User: The target is RlpA, a probable bacterial endolytic peptidoglycan transglycosylase. How does this 82-residue minibinder sit on it?

Target: MPRLSAVLLASVVTASACGASALETRTGRASYYSDALAGRSTASGEPYDPGELTAATRDLPFDTRVRVTRVDTGESVVVRVNDRGPFGDRRRIIDLSRAAAERLHMIREGVIEVRVEILAED

Starting binder: QKKLSKKDQKLFKKAYKKLKKIKKKYNLSDDEIKLLATLLVNLYKKEEDVPDEEIDEFVEYIKETYKNGKMSIEDIYLKINQ

Reply: Nothing here is measured in a lab: a model predicts both the structures and the effect of each substitution.

The binder rests mostly against target loops. In its third helix, Phe58 and Tyr61 meet target Phe87, while Glu54 and Glu57 pair with target Arg90. The following loop lies along target Ser41 to Ala43. In the fourth helix, Glu74 and Asp75 pair with target Arg40, and Lys79 with target Asp83 and Asp95. Each variant is compared with the reference, the best design so far.

User: Is Met71Tyr bad news for binding?

Reply: Yes, the prediction is very bad news. The binder's loop methionine lies against target Ser41, Thr42 and Ala43, and with tyrosine the model cannot place the binder reliably. A broad, rigid ring may not fit where a flexible chain does.

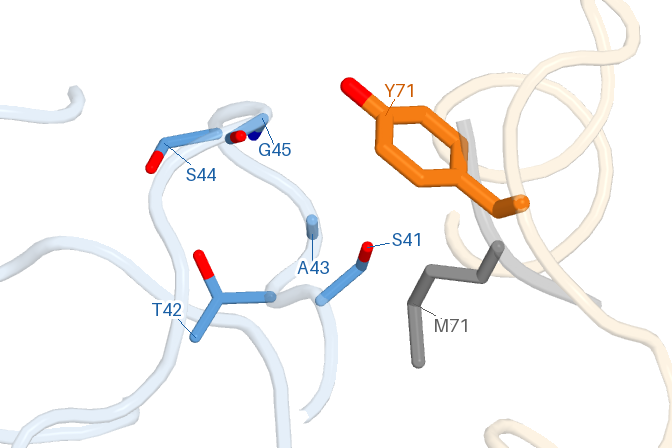
Met71Tyr near target Ser41 to Gly45, with the old side chain gray, the new one orange and the target blue. Throughout, dashed lines are the polar contacts of just the one model drawn; the description keeps to bonds found in a majority of the models.

User: Is Leu43Val with Glu54Asp an upgrade?

Reply: Yes, a predicted upgrade, and it becomes the reference. In the second helix, binder position 43 trades target Gly88 for Phe87, a suitably hydrophobic partner, while binder Tyr44 takes up Gly88. The shorter Asp54 keeps the salt bridge to target Arg90, and binder Glu57 gains one to target Arg58. Either substitution could be responsible.

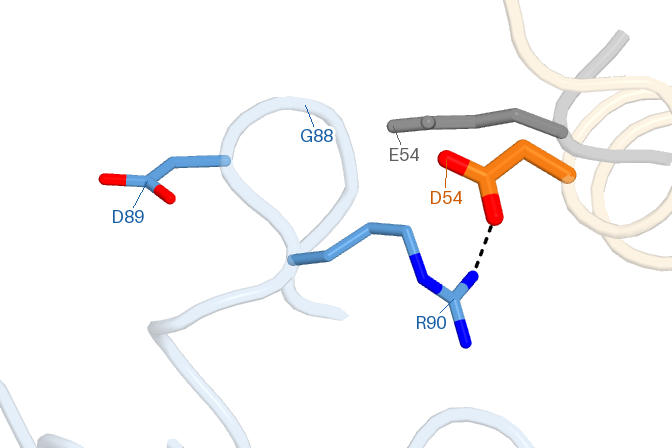
Glu54Asp beside target Gly88, Asp89 and Arg90.

User: Is Asp75Gln with Leu78Glu likely to make the binder stickier?

Reply: No, likely far less sticky, and no dependable pose emerges. Both original residues touch target Arg40, with Asp75 also forming a salt bridge. Losing that charge pair or leucine's nonpolar surface could explain it.

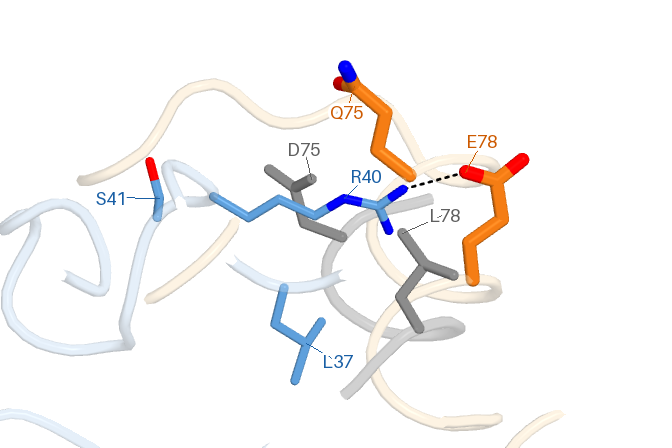
Asp75Gln and Leu78Glu near target Leu37, Arg40 and Ser41.

User: Is the effect of Leu78Phe on affinity positive, negative or null?

Reply: Essentially null in the prediction. Phenylalanine rests on target Arg40 as leucine does, although binder Asp75 loses its packing there. The extra bulk seems tolerated but unrewarded, so leucine stays.

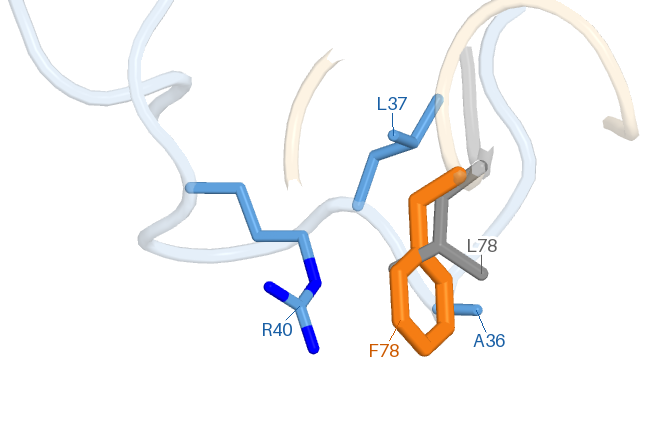
Leu78Phe near target Ala36, Leu37 and Arg40.

User: How does Lys70Val affect the favourability of binding?

Reply: The computed favourability drops sharply. The binder's loop lysine lies against target Gly45, whereas valine leaves the docking uncertain. Lysine's reach, charge or backbone preferences may suit this loop.

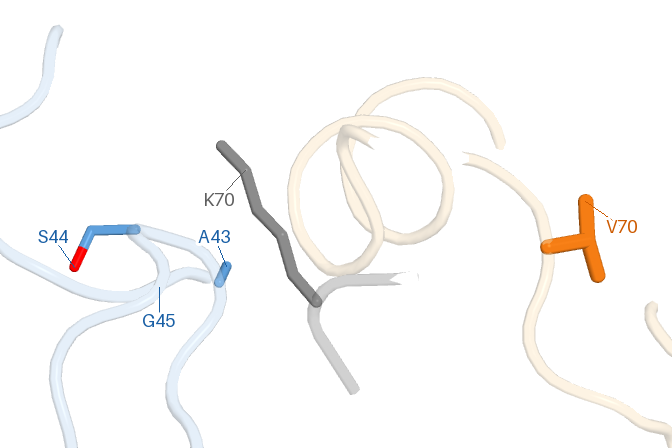
Lys70Val, laid onto the earlier design's pose, near target Ala43, Ser44 and Gly45.

User: Does Thr65Ser help or hurt?

Reply: It is predicted to help, and is carried forward. Threonine, in the third helix, presses on target Ala43, which serine only grazes. Binder Asn68 gains a hydrogen bond to that alanine's backbone, and binder Glu64 reaches target Arg84. Removing a methyl group may let these neighbours settle closer, despite binder Glu47 approaching the similarly negative target Asp89.

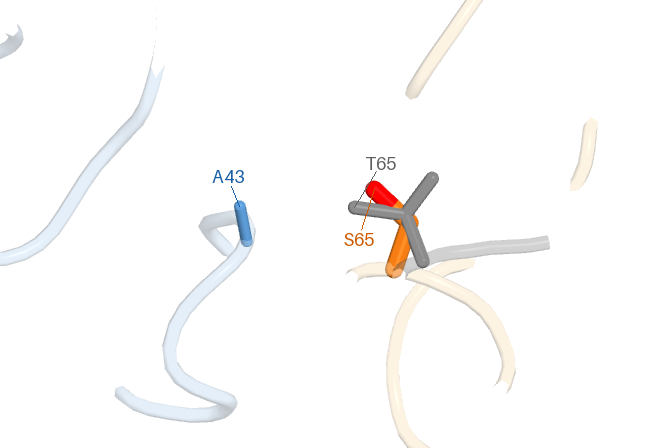
Thr65Ser beside target Ala43.

User: Is Ile80Val bad news?

Reply: No, neither good nor bad in the model. This fourth-helix isoleucine only brushes target Phe87, so valine gives up little by losing touch. Binder Lys79 gains a salt bridge to target Asp95, but the reference stands.

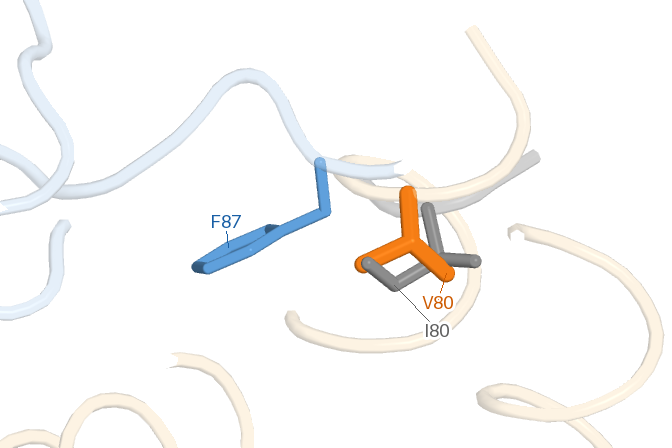
Ile80Val near target Phe87.

User: Is Met71Lys an upgrade?

Reply: No, a large predicted downgrade. Methionine's contact with target Ser41, Thr42 and Ala43 dwindles to a graze of Ser41, and binder Glu64 leaves target Arg84. Given the tyrosine result, this spot seems to want a chain both slender and uncharged.

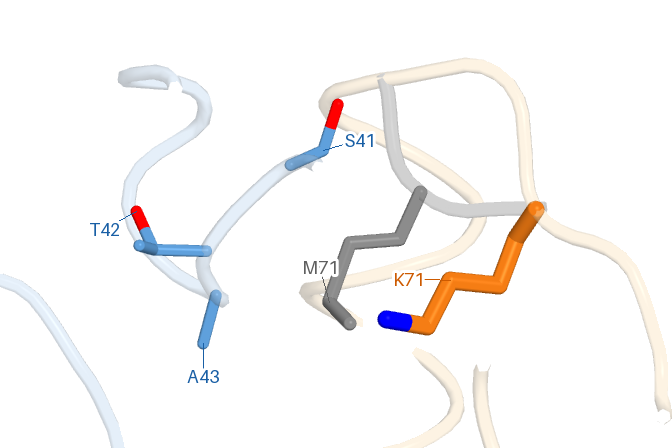
Met71Lys beside target Ser41, Thr42 and Ala43.

User: Is Phe58Val likely to make it stickier?

Reply: No, likely much less sticky. Valine still meets target Phe87, but probably cannot replace an aromatic ring's broad surface. Binder Glu64 and Asn68 lose their packing on target Arg84 and Ser44, and a salt bridge gained between binder Lys79 and target Asp95 does not compensate.

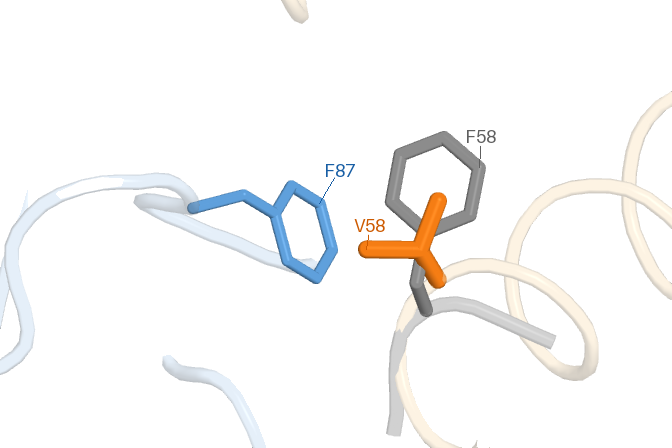
Phe58Val beside target Phe87.

User: Is the effect of Leu28Ile positive, negative or null?

Reply: Positive, by prediction, making this the reference. Neither residue at this binder loop position makes lasting contact with the target. Binder Asn68 gains packing on target Gly45, and binder Lys79 pairs with target Asp95. The effect is presumably indirect, and the contacts do not reveal how it arises.

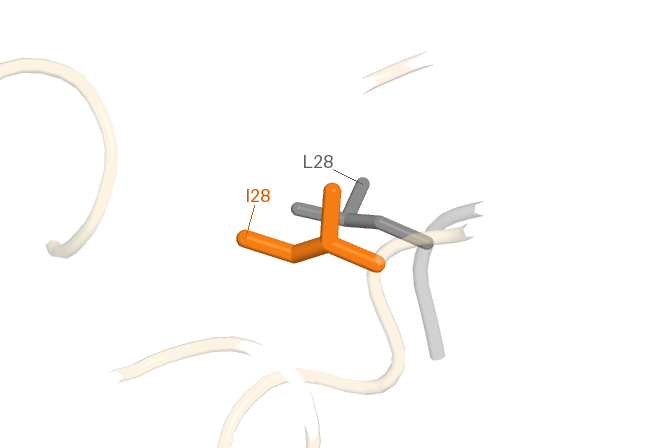
Leu28Ile, with no target residue close enough to draw.

User: How do Glu57Gln and Leu78Ile together affect favourability?

Reply: In the model it is about unaffected, so neither is kept. Gln57 still touches target Arg58, shedding both the salt bridge and an unfavourable closeness to target Asp59, which may cancel out. Ile78 keeps target Arg40 and adds Leu37, while binder Val43 reaches target Gly88.

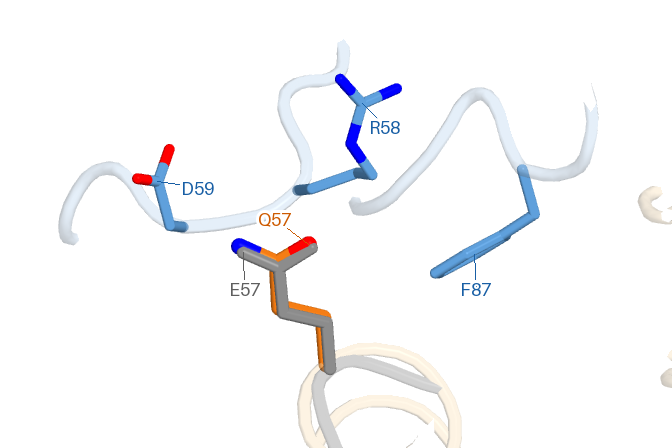
Glu57Gln near target Arg58, Asp59 and Phe87.

User: Does Lys2Arg with Glu47Leu help or hurt?

Reply: Neither, as predicted, and the reference holds. Binder position 2 has no stable target contact either way. In its loop, Leu47 removes the like-charge pairing with target Asp89 but only skims Gly88. Binder Lys79 switches from target Asp95 to Asp83. That repulsion may cost little.

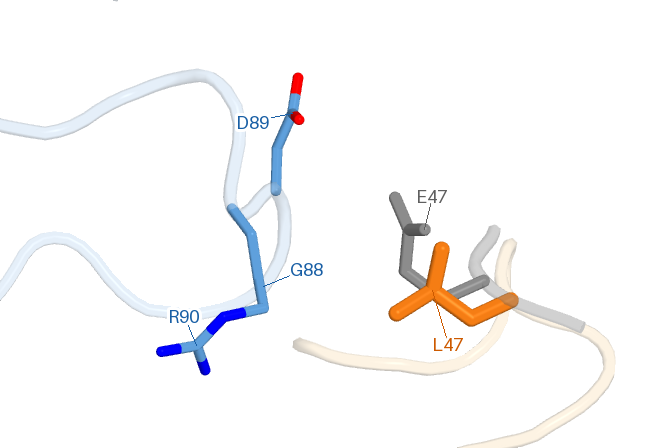
Glu47Leu near target Gly88, Asp89 and Arg90.

User: Is Lys70Leu with Ile80Ala bad news?

Reply: Yes, very bad news for predicted binding. Leu70 preserves the backbone hydrogen bond to target Ser41 and the contact with Gly45. Ala80 loses target Phe87, against which isoleucine now packs. The earlier Lys70Val result casts suspicion on losing lysine, but either substitution could contribute.

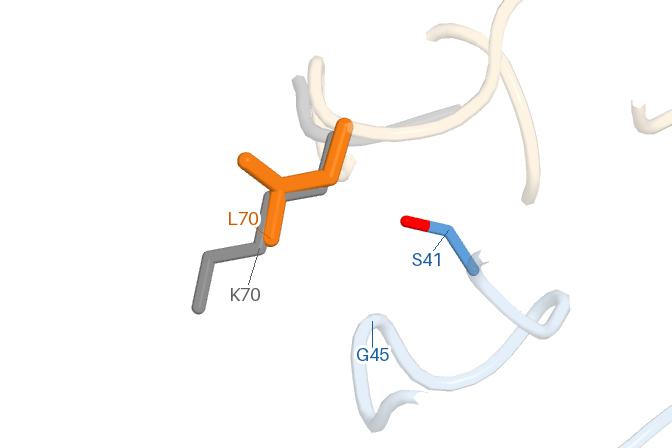
Lys70Leu beside target Ser41 and Gly45.

User: Is Leu78Phe an upgrade on the current reference?

Reply: No, a predicted sidegrade again, so leucine remains. The ring lies on target Arg40, where binder Glu74 gains packing and binder Asp75 loses it. The contacts appear merely redistributed.

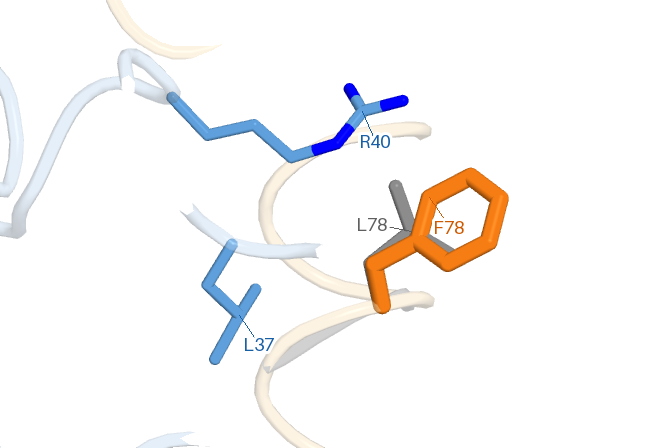
Leu78Phe near target Leu37 and Arg40.

User: Is Phe58Leu with Met71Tyr likely to make it stickier?

Reply: No, likely far less sticky. Leu58 still touches target Phe87, but Tyr71 loses methionine's hold on target Ser41 and Thr42. Binder Glu64 also slips off target Arg84, and binder Glu47 leaves target Asp89. Met71Tyr alone is very damaging in the starting design, so leucine's share is unknown.

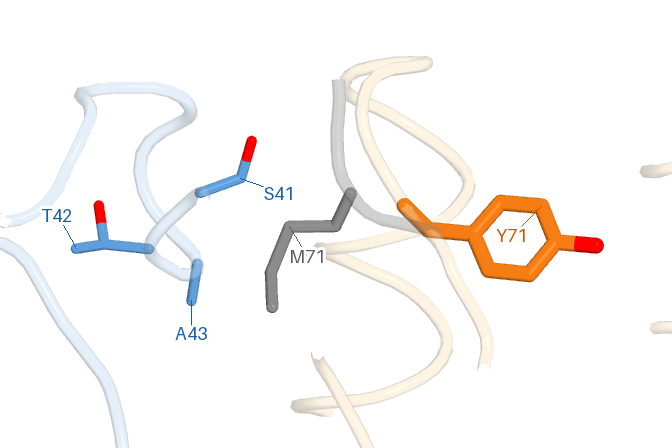
Met71Tyr near target Ser41, Thr42 and Ala43.

User: Is the effect of Glu64Thr with Lys70Arg positive, negative or null?

Reply: Negative in the prediction, and both are dropped. Thr64 keeps target Phe62 and adds Ala43, but loses glutamate's packing and salt bridge with Arg84. Arg70 retains lysine's charge and contacts, while binder Asn68 and Asp75 lose packing on target Gly45 and Arg40. The missing salt bridge is a plausible cause, though arginine may contribute.

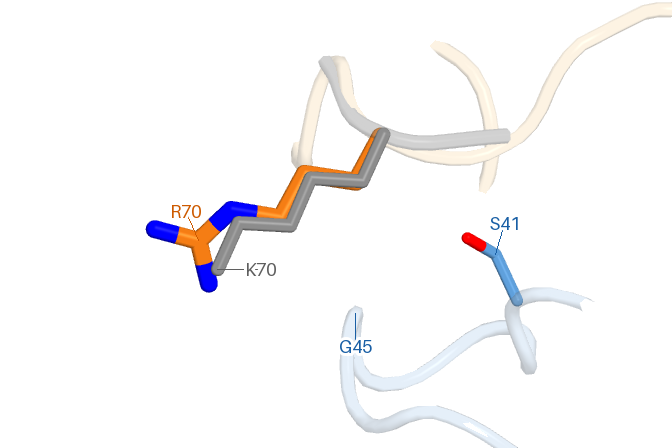
Lys70Arg beside target Ser41 and Gly45.

User: Which design comes out best overall?

Reply: The one carrying Leu28Ile, Leu43Val, Glu54Asp and Thr65Ser. It is predicted to bind far better than the start, with a confidently modelled interface.

Final binder: QKKLSKKDQKLFKKAYKKLKKIKKKYNISDDEIKLLATLLVNVYKKEEDVPDEDIDEFVEYIKESYKNGKMSIEDIYLKINQ

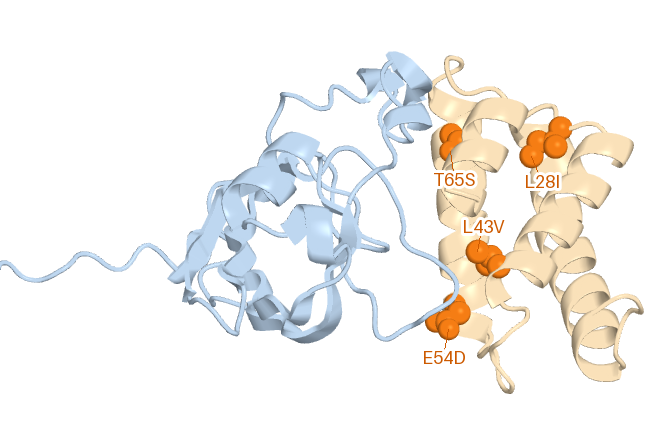
The final complex, with the target pale blue, the binder pale orange and side chains that differ from the start as orange spheres.

User: What does this target want from a binder?

Reply: The predictions favor hydrophobic cover for target Phe87, from binder Phe58 alongside Val43, Tyr61 and Ile80. Along target Ser41 to Gly45, they favor flexible, uncharged Met71, Lys70 and a small serine at binder position 65, with Asn68 bonding to the target backbone.

Acidic binder residues meet the target's arginines: Asp54 at Arg90, Glu57 at Arg58, Glu64 at Arg84, and Glu74 and Asp75 at Arg40. These pairs are not tested singly, and Glu57 looks replaceable. Binder Lys79 answers target Asp95. Binder position 78 accepts several hydrophobic side chains, and position 28, away from the interface, does better with isoleucine.

The predictions argue against tyrosine or lysine at binder position 71 and valine at 58 or 70. They also disfavor the pairs Asp75Gln with Leu78Glu, Lys70Leu with Ile80Ala, and Glu64Thr with Lys70Arg.